# Changing an antibody's side chains against an eL8-family protein

The target was a ribosomal protein eL8/eL30/eS12/Gadd45 domain-containing protein from Veillonellaceae.

Target sequence: MTLEELKDSDFVVGMKETERAIEKREASAVFIASDCDERISAPLLSACQASDIPAIQEFTKKEIGRACGIKVKAAAAAVLKKR

Starting antibody Fv, with VH and VL each numbered sequentially: VH: EVQLVQSGAEVKKPGASVKVSCKASGYTFTHYSIHWVRQAPGQGLEWIGGIIIKHGQTIYRRKFQGRVTMTADTSTSTVYMELSSLRSEDTAVYYCARLTADDGDYWGQGTLVTVSS VL: DVQVTQSPSSLSASVGDRVTITCRSSQSIDSDGGDYDLSWYLHKPGKAPQLLIYEASNRASGVPDRFSGSGSGTDFTLTISSLQPEDFATYYCMQDDAYPLTFGQGTKVEIK

The two are predicted to dock like this:
């Protein structure tokens, strides 16, 4: 999944929001920043694996933030399932 | 051309609420967040919060949490900021802004909110 | 929260002077390939803030080349190489590395 697909999707952005989307089974895919501290990214990756959610780890915090239209870097984003 | 046009000045009493609008044009409204920044008389710039338009996801500065609500209407490309339980220290010029790093910032003209008894 | 503190709070200078304003953050601002998420703004009464510098050292579109930014980690500098009459204003740094976005307290530049 590309940054353009993230930008055009229904998404939430941020660690807390992404974790909630995984917990509520609302996420169809998760972006995890490639330059994020492993202490932050590893628990999120484990949560994705436990819930059988694809994790995309090839993009930086800056790239994820820009794709989501925010000023700050973002460590994670979740693409939401269609209703 | 990107433009942000804000609603007019407001005069309010302590304890009331104010709702300031910010109408966006010249770009894809849902692709960028909108931020609110204020400046009280004789004070510096203060960030209040921001809204990610696509889902209405908001982030507020802690001192405003519980008093501020930001919403967006994608059908009119308009963002609203509502501040409740107004105090005299909330007297300020309120700006909406689209903050980007690579093609510059776009700021509204500002809205003066005066809180006086 | 990341706090940013400017120095000086105000200064007086003449047209043609070199002006330097510093900004110090309470936490190191992370590098992203040499890019630090710290911005500089110019603000005049009755006008919206104007972005001068983003990512510590990049001039925003339309900003004259007499404005330059530098720094890394916790220490950042805005330099005006030759002050012009239109440059007296209040200048703010802002960190946009993390929420909440935070501004410095401002530096008022007055023409002597």

Every structure and every effect on binding described here was computed rather than measured.

## 1. VL D32N and D96Q

One would expect this double mutant to bind more weakly than the starting design, which remained the reference, meaning the best design so far. VL Asp32 in CDR-L1 had rested against target Lys62 and Lys73, and VL Asp96 in CDR-L3 had formed a salt bridge with target Lys71. The amides kept the shapes but removed two negative charges, and the mutant could not be placed reliably. Reduced attraction to the lysines was a plausible cause, though neither change was isolated.

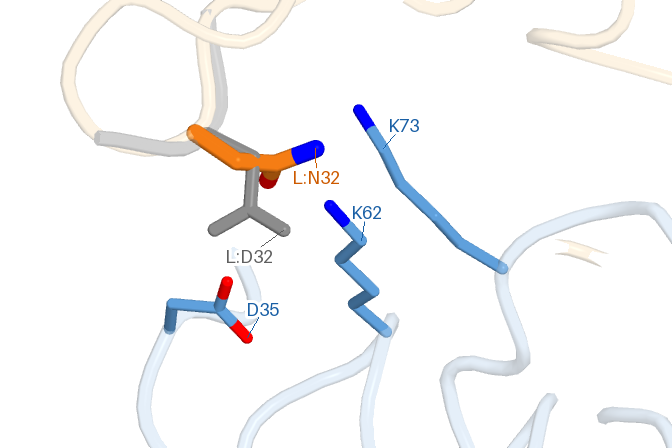
VL D32N, with the old side chain in gray, the new one in orange and target Asp35, Lys62 and Lys73 in blue. Throughout, dashed lines are the polar contacts of just the one model drawn; the discussion ignores those that don't recur across predictions.

## 2. VL D32T

Set against the reference, VL D32T was judged about equivalent in predicted binding and was not kept. The aspartate had sat near two lysines but also near the like charge of target Asp35. Threonine lay against target Asp35 and Lys61 and made a backbone hydrogen bond to Lys73, while VL Asp30 paired with target Lys61. The charge at VL 32 appeared dispensable.

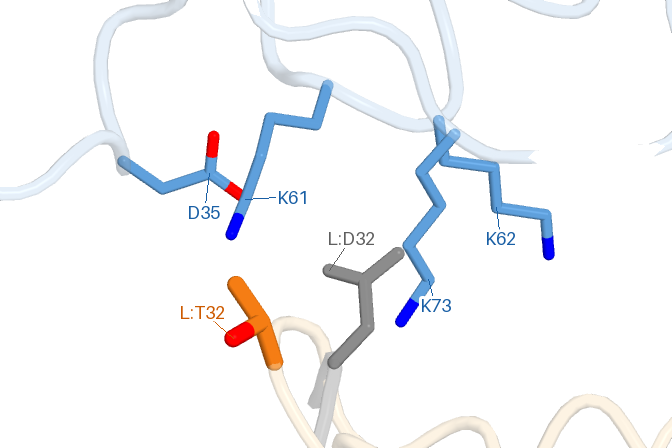
VL D32T beside target Asp35, Lys61, Lys62 and Lys73.

## 3. VH H31L

The prediction for VH H31L was a step back from the reference. In CDR-H1, histidine had leaned on target Lys7, whereas leucine found no lasting contact. A new backbone hydrogen bond from VH Leu99 to target Lys71 did not compensate. A flat ring may have suited Lys7 better than a branched side chain.

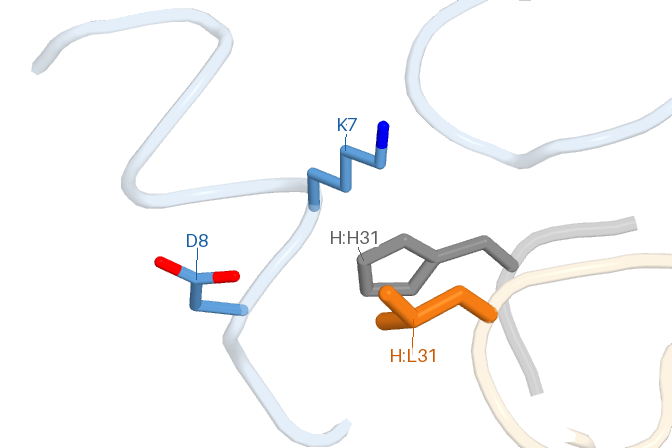
VH H31L near target Lys7 and Asp8.

## 4. VL D96R

One would expect VL D96R to bind far more weakly than the reference. The change put a positive charge where aspartate had paired with target Lys71, and no dependable binding arrangement emerged. Repulsion was a likely reason, perhaps compounded by arginine's length.

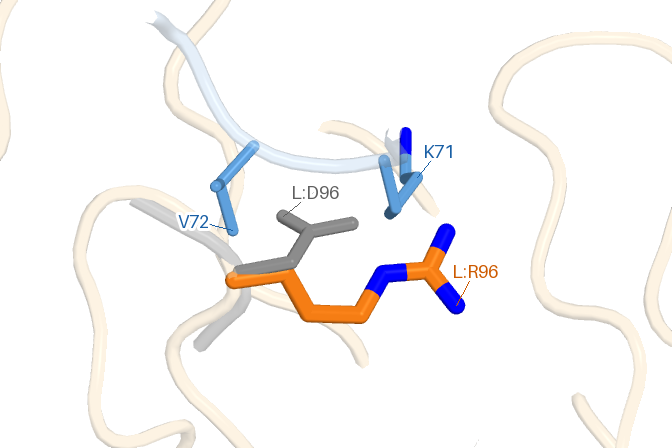
VL D96R with target Lys71 and Val72.

## 5. VH Q57Y

When VH Q57Y was compared with the reference, its modelled binding was judged far worse. This CDR-H2 glutamine had hydrogen-bonded to the backbone of target Val13, in a strand, and touched both Val13 and Glu17. With tyrosine the complex became uncertain. A rigid ring probably could not reproduce the amide's hydrogen-bond geometry.

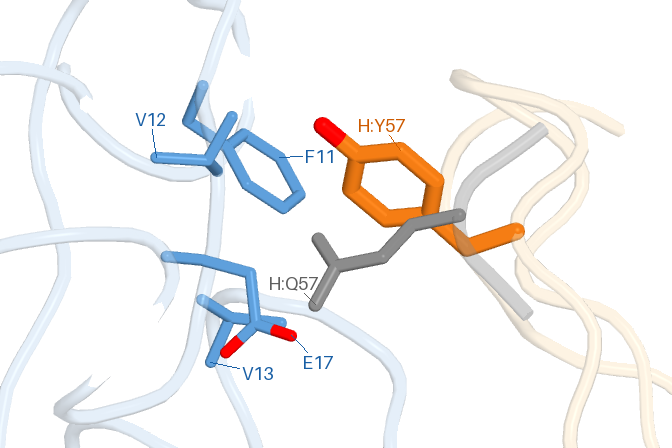
VH Q57Y alongside target Phe11, Val12, Val13 and Glu17.

## 6. VH T100N

VH T100N came out as a predicted regression from the reference. In CDR-H3, Thr100 had made a backbone hydrogen bond to target Lys71, which asparagine only grazed, although VH Asp102 gained contact with target Arg66. Threonine branches close to the backbone and restricts its shape, so losing that branch may have altered the loop.

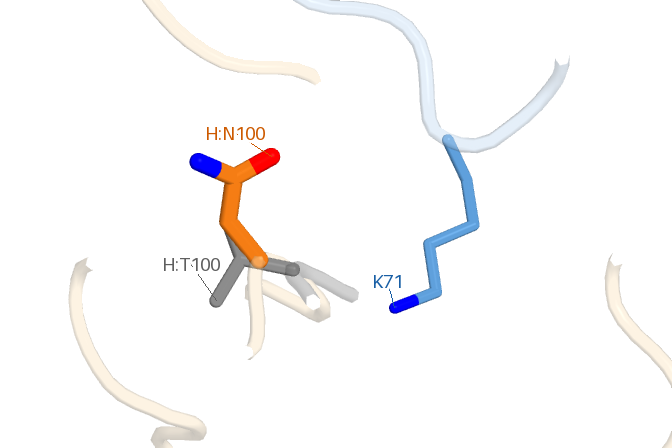
VH T100N next to target Lys71.

## 7. VH L99W

Much weaker binding than the reference's would be expected of VH L99W. Leucine at this CDR-H3 position had lain against target Lys71, and the tryptophan mutant gave no trustworthy pose. Its double ring may have been too large for the base of the loop.

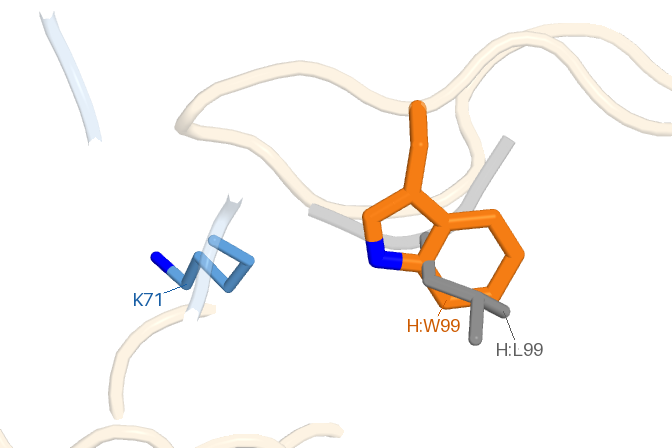
VH L99W with target Lys71.

## 8. VH H55A

Weighed against the reference, VH H55A was judged far better in predicted binding and became the new reference. In CDR-H2, histidine had touched target Phe11 and hydrogen-bonded to its backbone. Alanine kept only the packing, and VH Lys54 also lost its hydrogen bond to the backbone of target Ser9. These contacts did not explain so large a gain. Possibly a methyl group fitted beside Phe11 with less strain, or spared the cost of stripping water from a polar ring.

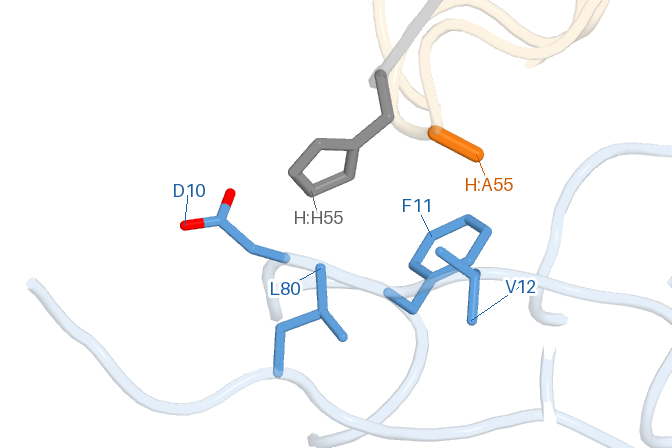
VH H55A among target Asp10, Phe11, Val12 and Leu80.

## 9. VH H31W

One would expect VH H31W to bind about as tightly as the new reference, and histidine stayed. By now VH His31 both touched target Lys7 and hydrogen-bonded to Asp8. Tryptophan retained just the Lys7 contact. Together with the earlier leucine mutant, this suggested that an aromatic face against the lysine mattered more than the hydrogen bond.

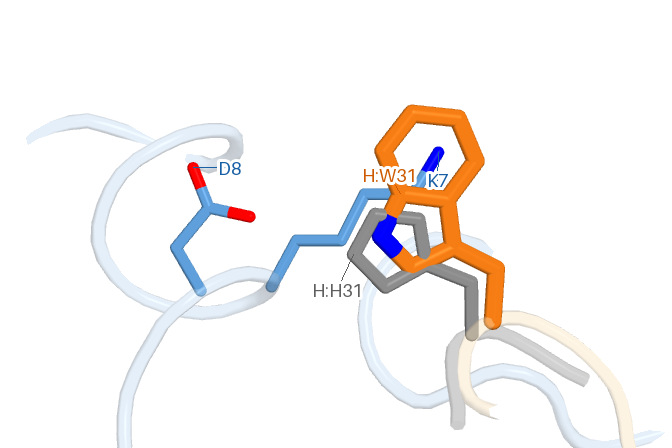
VH H31W near target Lys7 and Asp8.

## 10. VH A101L

The prediction for VH A101L was an improvement on the reference, and the change was carried forward. Alanine in CDR-H3 had scarcely reached target Arg66 and Lys71. Leucine settled against both, as well as Lys62, Gly65, Val72 and Lys73. VL Asp32 also traded its proximity to target Asp35 for a salt bridge with Lys61. Lysine and arginine carry their charges on long hydrocarbon stems, and leucine probably took advantage of that nonpolar surface.

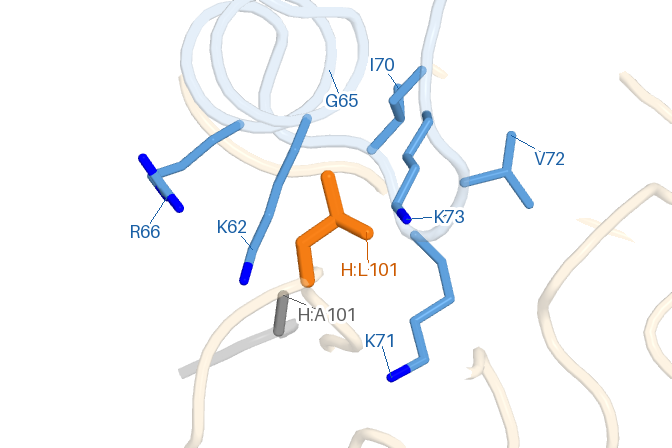
VH A101L with target Lys62, Gly65, Arg66 and Ile70 through Lys73.

## 11. VH L99Y and VL E55D

This pair was assessed against the reference, judged about equal in computed binding and left behind. VH Tyr99 did not hold leucine's contact with target Lys71. In CDR-L2, the shorter VL Asp55 lost glutamate's salt bridge to target Lys62. The links from VH Thr100 to target Lys71 and from VL Asp32 to target Lys61 also went, while VL Asp97 gained a salt bridge to target Lys73. The contacts left it unclear why these losses cost so little.

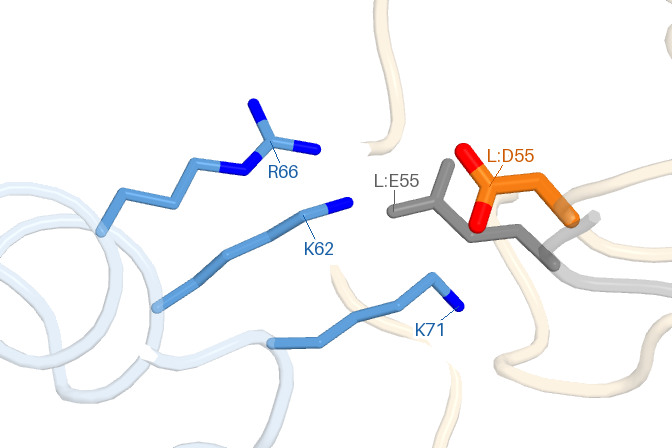
VL E55D beside target Lys62, Arg66 and Lys71.

## 12. VH K54G and T100V

Together, these changes marked a predicted advance on the reference, and both were adopted. VH Lys54 had rested on target Phe11, but glycine hardly met Ser9 or Phe11. VH Val100 kept threonine's branched shape without its backbone hydrogen bond to target Lys71.

The new contacts arose elsewhere: VH Ile52 reached target Phe11, VH Leu101 reached target Ile70, and VL Asp37 met target Lys71. Meanwhile Lys71 lost its contact with VH Leu99 and its salt bridge with VL Asp96, and VL Asp32 lost its bridge to target Lys61. The loops may have resettled in favor of nonpolar packing, but neither change could be credited alone.

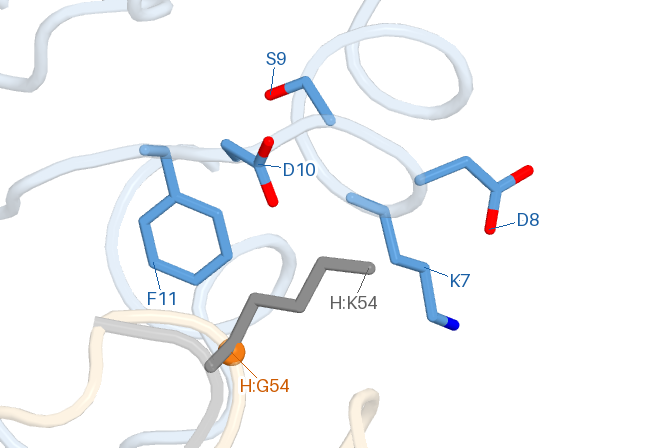
VH K54G along target Lys7 through Phe11.

## 13. VH L101E and VL D30E

One would expect this mutant to bind more weakly than the updated reference. VH Leu101 had covered target Arg66, Gly69, Ile70 and Lys71, whereas glutamate made salt bridges to Arg66 and Lys71. In CDR-L1, VL Asp30 had only brushed target Lys73, but Glu30 formed a backbone hydrogen bond there and paired with Lys61. Other salt bridges appeared, although the one between VL Asp35 and target Lys62 broke. Charge pairing seemed a poor substitute for leucine's packing, though either change could have contributed.

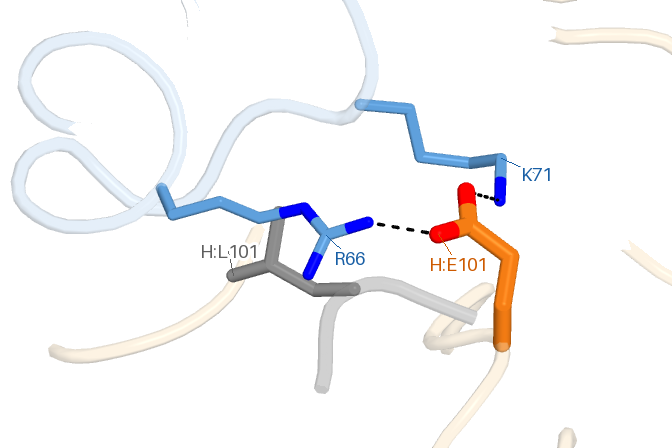
VH L101E with target Arg66 and Lys71, the old binder laid onto the new pose.

## 14. VH Q57M

Next to the reference, VH Q57M was judged far worse in predicted binding. Methionine touched target Val12, Val13 and Glu17 but lacked glutamine's hydrogen bond to the Val13 backbone. Since a flexible side chain of similar size also suffered, bulk alone seemed unlikely to explain this position's sensitivity. Both this mutant and the tyrosine one pointed to the amide.

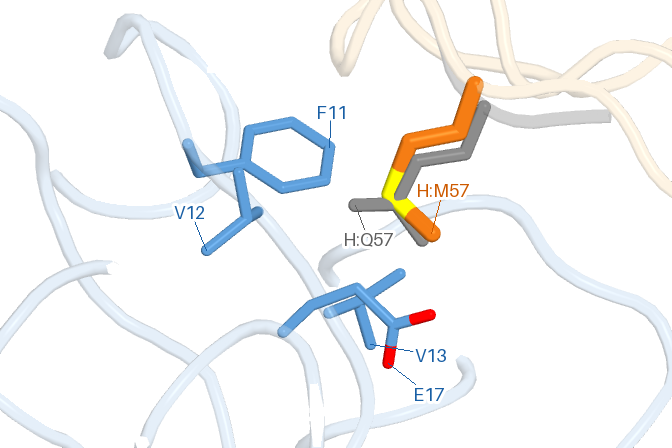
VH Q57M alongside target Phe11, Val12, Val13 and Glu17.

## 15. VL D97W and Y99V

These CDR-L3 changes amounted to a predicted decline from the reference. VL Tyr99 had pressed against target Val72, which the shorter valine hardly reached. VL Trp97 stayed as marginal to Val72 as the aspartate had been, and VL Asp37 gained a salt bridge with target Lys71. Lost tyrosine packing was a plausible cause, but could not be separated from the loss of an acid.

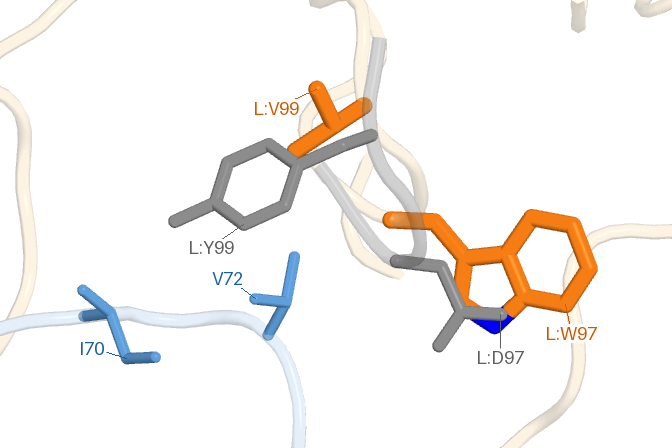
VL Y99V and D97W near target Ile70 and Val72.

## 16. VH G54L and VL D32W

This mutant would be expected to bind far less tightly than the reference. VH Leu54, like glycine before it, only skimmed the target. VL Asp32 had touched target Lys62 and formed a salt bridge with Lys73, whereas tryptophan lay against target Asp35 instead. VL Asp37 and Glu55 both lost hold of target Lys71, even as VH gained contacts there and at Val13. Added bulk at either site may have shifted the antibody.

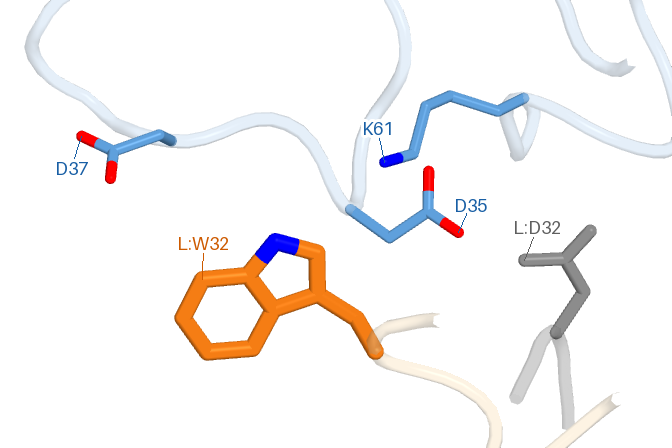
VL D32W with target Asp35, Asp37 and Lys61, the old binder laid onto the new pose.

## 17. VH Y32W and VL D96P

In comparison with the reference, this pair's computed binding was judged far worse. In CDR-H1, VH Trp32 sat against target Gly69, which tyrosine had only grazed, and VL Pro96 still touched target Lys71. Despite other gains in VH, Leu101 came away from target Gly69 and Ile70, and VL Asp37 left target Lys71. Tryptophan may have displaced the leucine, or proline may have hurt by removing a charge and constraining CDR-L3.

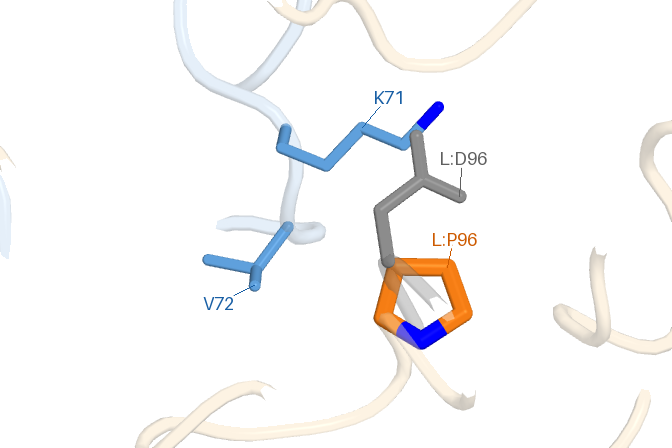
VL D96P with target Lys71 and Val72.

## What the target wanted

The best design carried VH K54G, H55A, T100V and A101L. It was predicted to bind far better than the start, with a confidently modelled interface.

Final sequence: VH: EVQLVQSGAEVKKPGASVKVSCKASGYTFTHYSIHWVRQAPGQGLEWIGGIIIGAGQTIYRRKFQGRVTMTADTSTSTVYMELSSLRSEDTAVYYCARLVLDDGDYWGQGTLVTVSS VL: DVQVTQSPSSLSASVGDRVTITCRSSQSIDSDGGDYDLSWYLHKPGKAPQLLIYEASNRASGVPDRFSGSGSGTDFTLTISSLQPEDFATYYCMQDDAYPLTFGQGTKVEIK

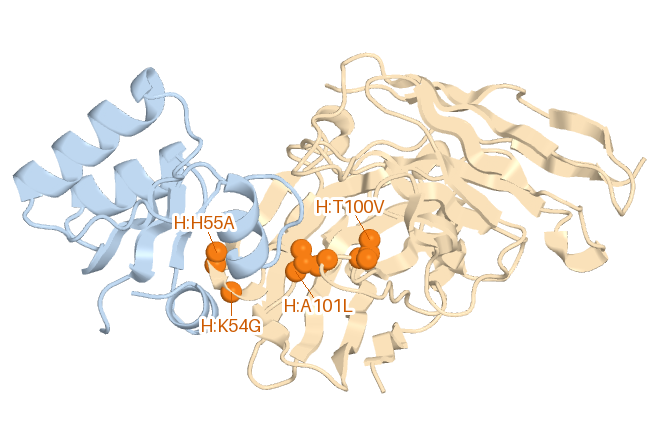
The final complex, with the target in pale blue, the binder in pale orange and the changed side chains as orange spheres.

Along the target strand from Phe11 to Val13, the predictions favored a small side chain at VH 55, nonpolar packing from VH Ile52 and an amide at VH 57 to bond with the backbone. An aromatic ring at VH 31 suited target Lys7. Across target Arg66 and the Gly69 to Lys71 loop, they favored leucine at VH 101, with VH Ser33, never varied, hydrogen-bonding to Gly69. VH Gly54 and Val100 were supported only as a pair.

On the VL side, the favored design kept Asp32, Asp35, Asp37, Glu55 and Asp96 facing the target's lysines and Arg66, with Tyr99 on target Val72. Individual salt bridges appeared negotiable, and threonine was tolerated at VL 32.

The predictions argued most clearly against replacing VH Gln57, putting arginine at VL 96 or placing tryptophan at VH 99. They also disfavored leucine at VH 31 and asparagine at VH 100. Overall, they favored close nonpolar packing within an acidic surround over simply adding salt bridges.